The target is a bacterial HTH cro/C1-type domain-containing protein, possibly just one domain of it: MSSYQAYKKNVLKDPEIKAEYEALEPEFDIIQALIDARLQQHLTQKELSGRTGITQADISRIENGTRNPSLNMIKKLAKALNMQLKLEFIPVSAKNKN

The starting design is an 88-residue minibinder: SALDDIRELMDFIYARVPQSQKYDAVIFKKYLEKLYNEGEYRAAAENIEAMYSAMGEAFKKFSEEDRKEVERLYLKAYEAVKALAEAQ

Modelled complex:
């Protein structure tokens, strides 16, 4: 295990920090999924801008985490990337289950 | 303040790491801030040093200018927090 992963693992032992990490995960997962899909399609941010009508600057801000995309923007991006958008609300374990 | 030095260091790192590490950088910043805000200055200084060491591979991908600047910001934050720890 790398020193990077070892340090991250140590940080996440703190329960408050772990909770914050988990709270941020859906936001960062959307950003990472967007980046991965764009690169898989071999598109630049400029080319994706052309397909969606979203400015290249806004795509850059979304991918950098400095702008939160609306649901409509996520739908346009998924369509332009030839991807279907599926959303799931996954139940959180209640204390009486675990 | 030493808290401002921590924030300046971590914001510099956040801006320059690839997307795969930005999420982690946010969480590392929150942990350092938490330790500082709790008055755990020895732990905070140790964690600044450990974080800086753990990020070595990411820093190798920085430009020479950015590597020099992150080192400067690291030493500034580390020494400021270490001084608070030694004053306890």
């Amino acid at each position: 295990m790398s020193s990077y992963q070892a340090y991250k693992k140590n940080v996440l032992k703190d329960p408050e920090i772990k909770a914050e990490y988990e709270a941020l995960e859906p936001e960062f997962d959307i950003i990472q999924a967007l980046i991965d899909a764009r690169l898989q399609q071999h598109l630049t941010q400029k080319e994706l801008s052309g397909r969606t009508g979203i400015t290249q600057a806004d795509i850059s801000r979304i991918e950098n985490g400095t702008r939160n995309p609306s649901l409509n923007m996520i739908k346009k991006l998924a369509k332009a990337l030839n991807m279907q958008l599926k959303l799931e609300f996954i139940p959180v374990s209640a204390k009486n289950k675990n | 303040s030493a808290l401002d030095d921590i924030r300046e260091l971590m914001d510099f790192i956040y801006a320059r790491v690839p997307q795969s590490q930005k999420y982690d950088a946010v969480i590392f910043k929150k942990y350092l801030e938490k330790l500082y805000n709790e008055g755990e200055y020895r732990a905070a200084a140790e964690n600044i040093e450990a974080m800086y060491s753990a990020m070595g591979e990411a820093f190798k991908k920085f430009s020479e200018e950015d590597r020099k600047e992150v080192e400067r910001l690291y030493l500034k934050a580390y020494e400021a927090v270490k001084a608070l720890a030694e004053a306890q």

The site is mostly helical. On the target, it runs from Y4, Y7, K8 and V11, through an acidic stretch (D14, E16, E20) surrounding I17, to a hydrophobic surface formed by Y21, L24, F28, I31 and I35. The binder lays helix 2 along this surface, while helix 3 covers target Y4 and Y7. All structures and binding outcomes here are computed, not measured. Each step makes one substitution in the best design so far, which I'll call the reference.

Step 1 is K30D, in helix 2. As far as binding the target goes, it is predicted to be highly detrimental. Binder K30 lies against target E20 and forms a salt bridge with it, whereas the aspartate variant cannot be placed reliably on the target. The likely reason is that reversing the charge turns attraction into repulsion beside an acidic patch.

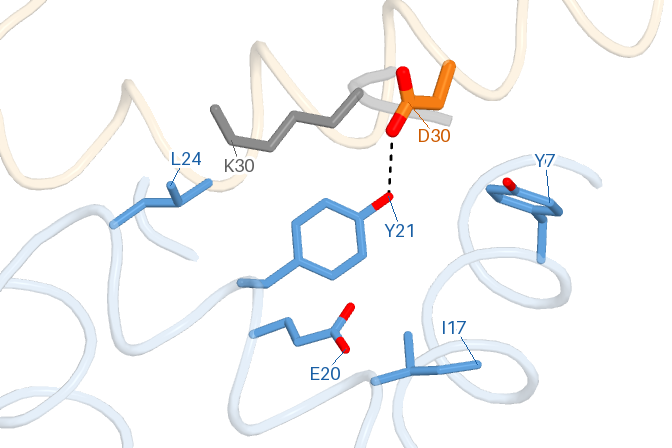
K30D, with the old side chain in gray, the new one in orange, and target Y7, I17, E20, Y21 and L24 in blue. In every panel, a dashed line is a polar contact in that particular model; the text goes by what most predictions agree on, which may be fewer bonds.

Step 2 is Y23L, also in helix 2. Honestly, this mutant looks like a large improvement in predicted binding. The tyrosine touches target Y21, L24, E25 and F28 and hydrogen-bonds to the backbone of Y21 and E25. Leucine gives up those bonds but keeps the same neighbours, so a compact nonpolar side chain may simply fit better. Elsewhere, binder E38 no longer sits close to the like-charged target E16. Y23L is carried forward.

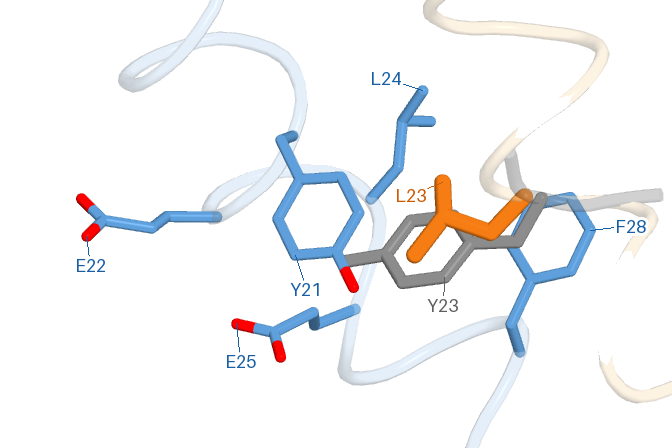
Y23L among target Y21, L24, E25 and F28.

In step 3, Q19F, near the start of helix 2, is expected to improve binding. In the reference, the glutamine rests on target I31, Q32 and I35. Phenylalanine keeps these and also reaches target F28, plausibly burying more of this greasy surface. Binder Y14 gains a hydrogen bond to the backbone of target G65, and binder K22 moves from target F28 to N64. The reference now carries Y23L and Q19F.

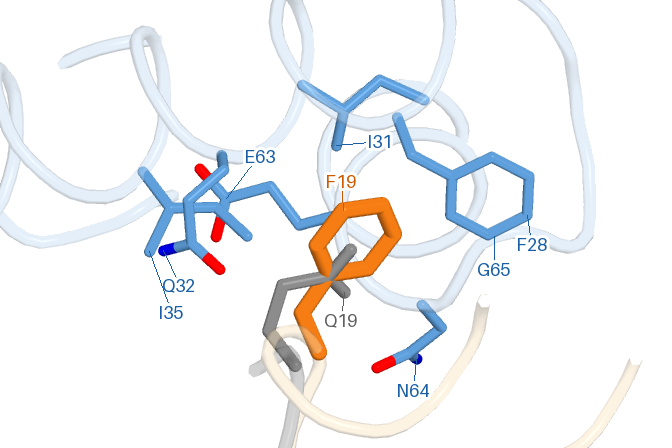
Q19F with target F28, I31, Q32, I35, N64 and G65.

Step 4 moves to helix 3. It would seem that M55Q leaves predicted affinity much lower. Methionine leans on target Y4, but glutamine finds no lasting partner, and the binder docks differently. The two are similar in length, which suggests that the polar amide is a poor match for the tyrosine ring.

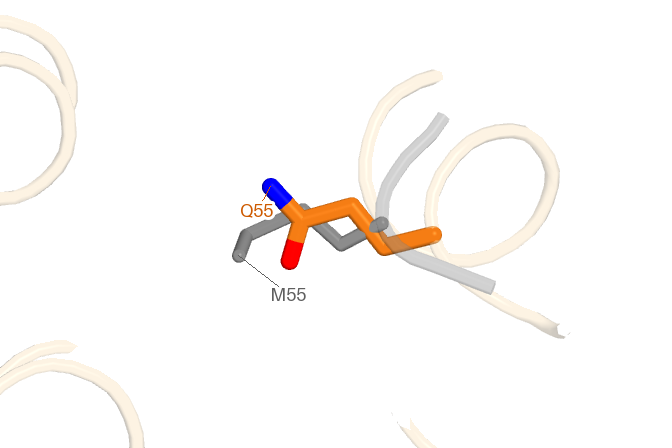
M55Q, with the old binder laid onto the new pose and no target residue near enough to draw.

Step 5 is F28Y, in the middle of the binder's helix 2. Seemingly, this variant's computed affinity is far below that of the reference. Binder F28 nestles among target Y4, Y7, K8 and V11, and with tyrosine no convincing complex emerges. The only addition is a hydroxyl, which probably lacks either room or a hydrogen-bond partner there.

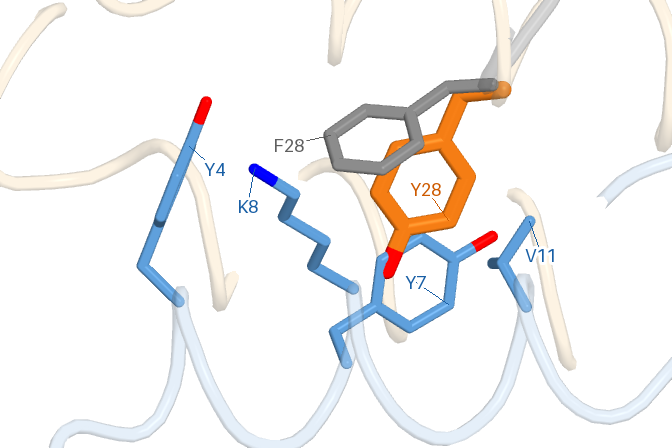
Binder F28Y laid onto the earlier pose, beside target Y4, Y7, K8 and V11.

Step 6 is L23T, and its modelled effect on affinity is strongly detrimental. Threonine still touches target Y21, L24 and F28 but loses E25. It is shorter, more polar and less comfortable in a helix than leucine, and new contacts elsewhere (binder F19 with target N64, binder V26 with target L24) apparently don't compensate.

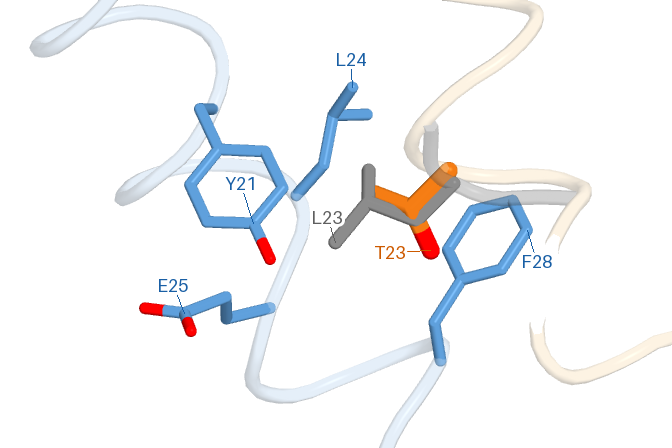
L23T next to target Y21, L24, E25 and F28.

Step 7 is A50W, in helix 3. As far as predicted binding goes, it is very damaging. The alanine sits directly against target Y7, and the tryptophan variant has no dependable binding mode. Presumably a gap that suits a methyl group cannot take an indole.

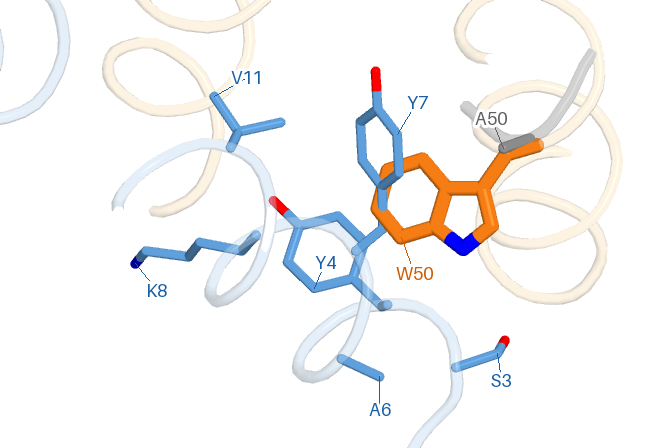
A50W laid onto the earlier pose, near target Y4, Y7, K8 and V11.

Step 8 is S20H, early in helix 2, and honestly the prediction looks like a wash. Both residues hydrogen-bond to target Q32 through their own backbone, which would explain why the side chain matters little. The reference keeps serine.

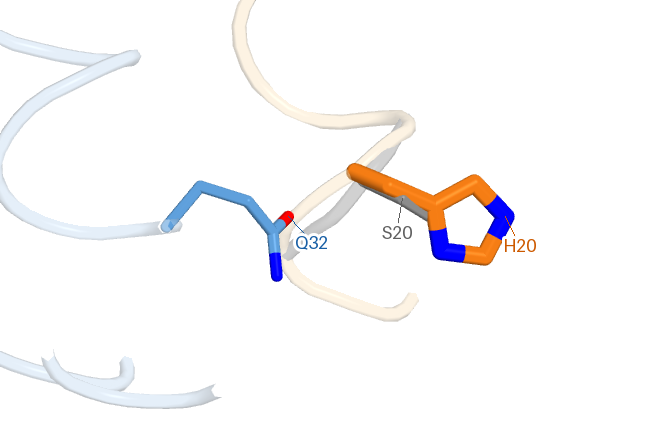
S20H beside target Q32.

In step 9, I27V in helix 2 is expected to leave binding as is. Isoleucine contacts target E20 and Y21, while valine contacts I17 and Y21, and binder K34 slips off target I17. A slightly smaller branched side chain seems to do the same job. The substitution is not kept.

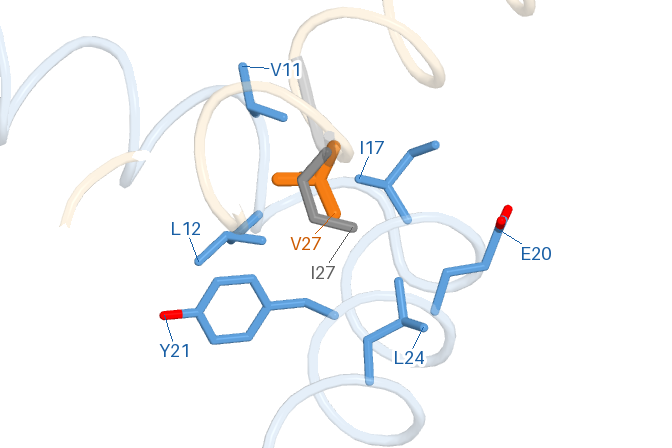
I27V with target I17, E20, Y21 and L24.

Step 10 is Y31A, a turn further along helix 2, and it would seem to leave modelled affinity where it was. The tyrosine spans target V11, D14 and I17, whereas alanine reaches only I17. Despite its size, the ring apparently contributes little on balance, though the reference retains it.

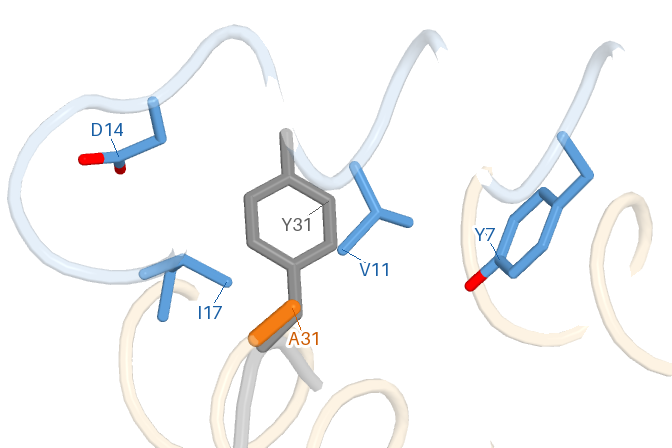
Y31A with target Y7, V11, D14 and I17.

Step 11 is I27W. Seemingly, this variant's predicted affinity is much lower than the reference's. Tryptophan keeps target Y21, drops E20 and spreads onto V11, L12 and I17. Meanwhile, binder Q21 and F28 both lose target Y4, and binder S20 loses its backbone bond to target Q32. Since valine is tolerated, my reading is that the extra bulk levers other parts of the interface apart.

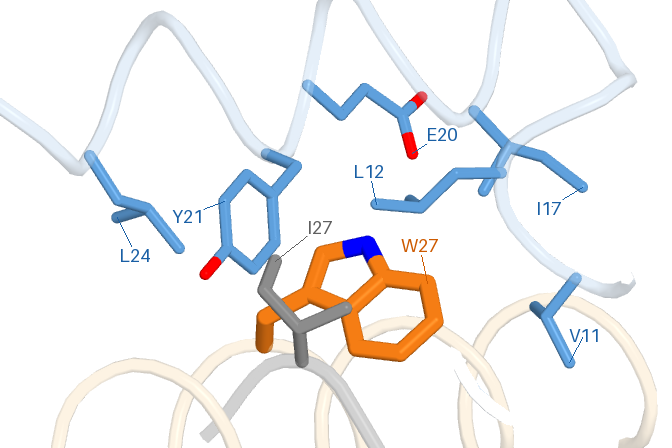
I27W among target V11, L12, I17, E20 and Y21.

Step 12 is Y31V, with no real effect on affinity expected. Valine holds on to target V11 and I17 and lets go of D14. Together with the alanine result, this suggests that binder position 31 is permissive. The reference is unchanged.

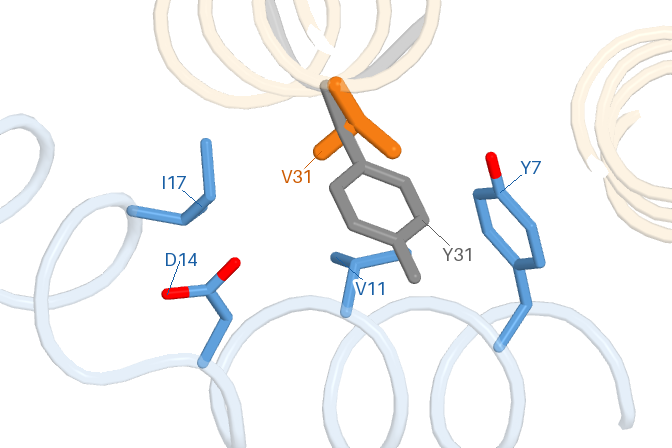
Y31V beside target Y7, V11, D14 and I17.

Step 13 is binder F28I. As far as binding the target goes, it is predicted to be neutral. Of the phenylalanine's partners, target Y4, Y7, K8 and V11, isoleucine keeps only Y7, so the contacts alone don't explain the tolerance. Set against F28Y, it suggests that being nonpolar matters more here than being aromatic. Phenylalanine stays.

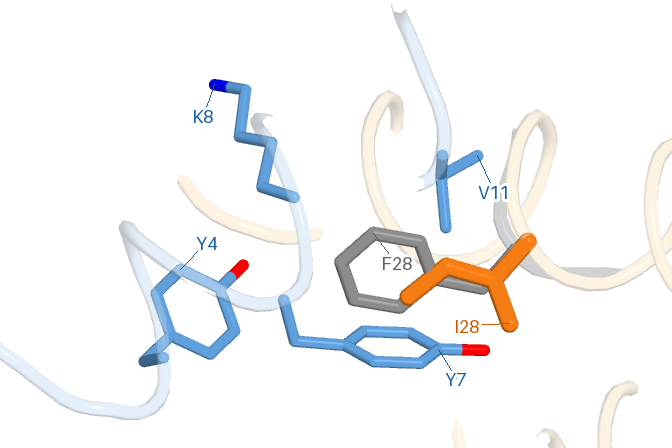
Binder F28I with target Y4, Y7, K8 and V11.

Step 14 is A54L, in helix 3. Honestly, this mutant looks like a big setback for computed binding. Alanine touches target Y7, yet the larger leucine makes no persistent contact. Binder Y14, Q21 and Y31 also lose their contacts with target G65, Y4 and D14, respectively. Losses so widely spread suggest that leucine doesn't fit and displaces the binder.

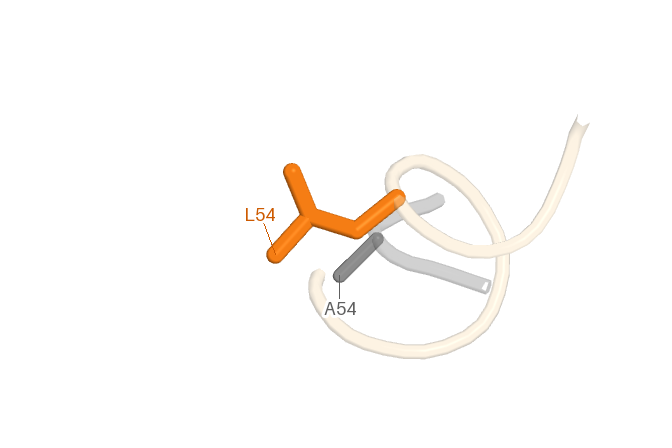
A54L, with the old binder laid onto the new pose and no target residue within drawing range.

In step 15, L23K is expected to weaken binding greatly. Lysine still lies along target Y21, L24 and F28 and even forms a salt bridge with target D29. However, it loses target E25, and the backbone bond from binder S20 to target Q32 disappears. The new ion pair probably cannot repay the cost of replacing leucine's snug packing with a flexible, charged chain.

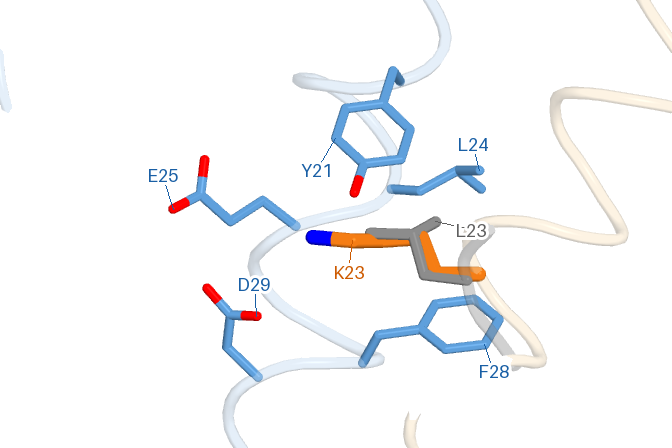
L23K with target Y21, L24, E25, F28 and D29.

Step 16 is binder F28H, which would seem to leave predicted affinity far lower. Where phenylalanine settles among target Y4, Y7, K8 and V11, histidine yields no trustworthy placement of the binder. With tyrosine also disfavored and isoleucine tolerated, polarity is the likeliest problem.

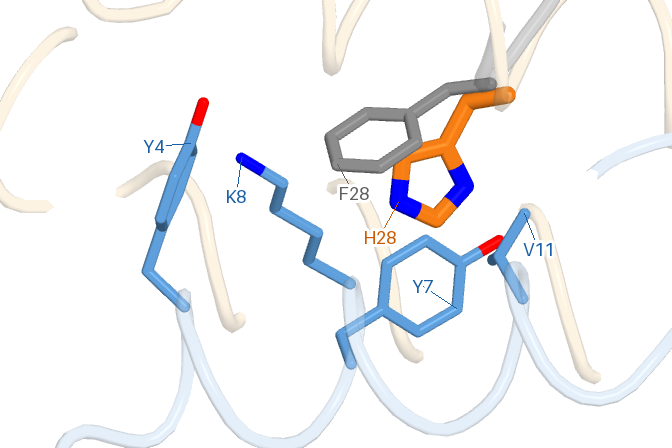
Binder F28H laid onto the earlier pose, among target Y4, Y7, K8 and V11.

Step 17 is A54P. Seemingly, its modelled affinity falls far short of the reference's. Alanine rests on target Y7, but with proline the complex is too uncertain to interpret. Proline lacks a backbone NH and may distort helix 3. Taken with A54L, this points to a need for a small, helix-friendly residue.

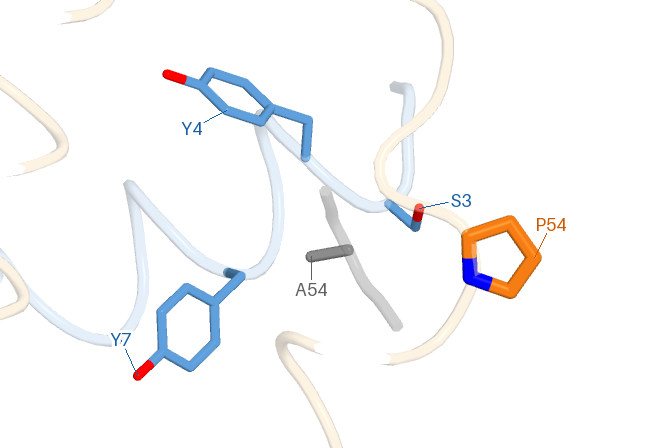
A54P laid onto the earlier pose, near target S3, Y4 and Y7.

The best design overall carries Q19F and Y23L. Its interface is modelled with confidence, and it is predicted to bind far better than the start: SALDDIRELMDFIYARVPFSQKLDAVIFKKYLEKLYNEGEYRAAAENIEAMYSAMGEAFKKFSEEDRKEVERLYLKAYEAVKALAEAQ

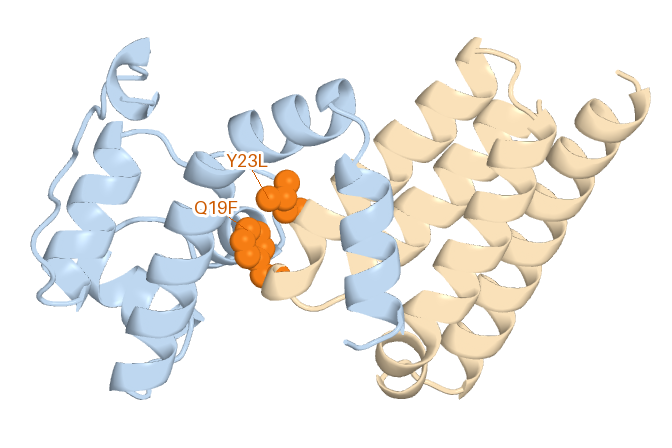
The final complex, with the target in pale blue, the binder in pale orange, and the Q19F and Y23L side chains as orange spheres.

So what does this target want? The predictions favor well-fitted nonpolar side chains early in helix 2: phenylalanine at binder position 19, against target F28, I31 and I35, and leucine at 23, against target Y21, L24 and F28. Tyrosine, threonine and lysine all fare much worse at 23, even when they offer hydrogen bonds or a salt bridge.

Further along the binder, the predictions favor isoleucine or valine at 27, phenylalanine or isoleucine at 28, and lysine at 30 facing target E20. On helix 3, they favor alanines at 50 and 54 against target Y7, and methionine at 55 against target Y4. Binder positions 20 and 31 tolerate the substitutions tried. The things to avoid are tryptophan-sized bulk at 27 or 50, leucine or proline at 54, polar groups at 28 or 55, and a negative charge at 30.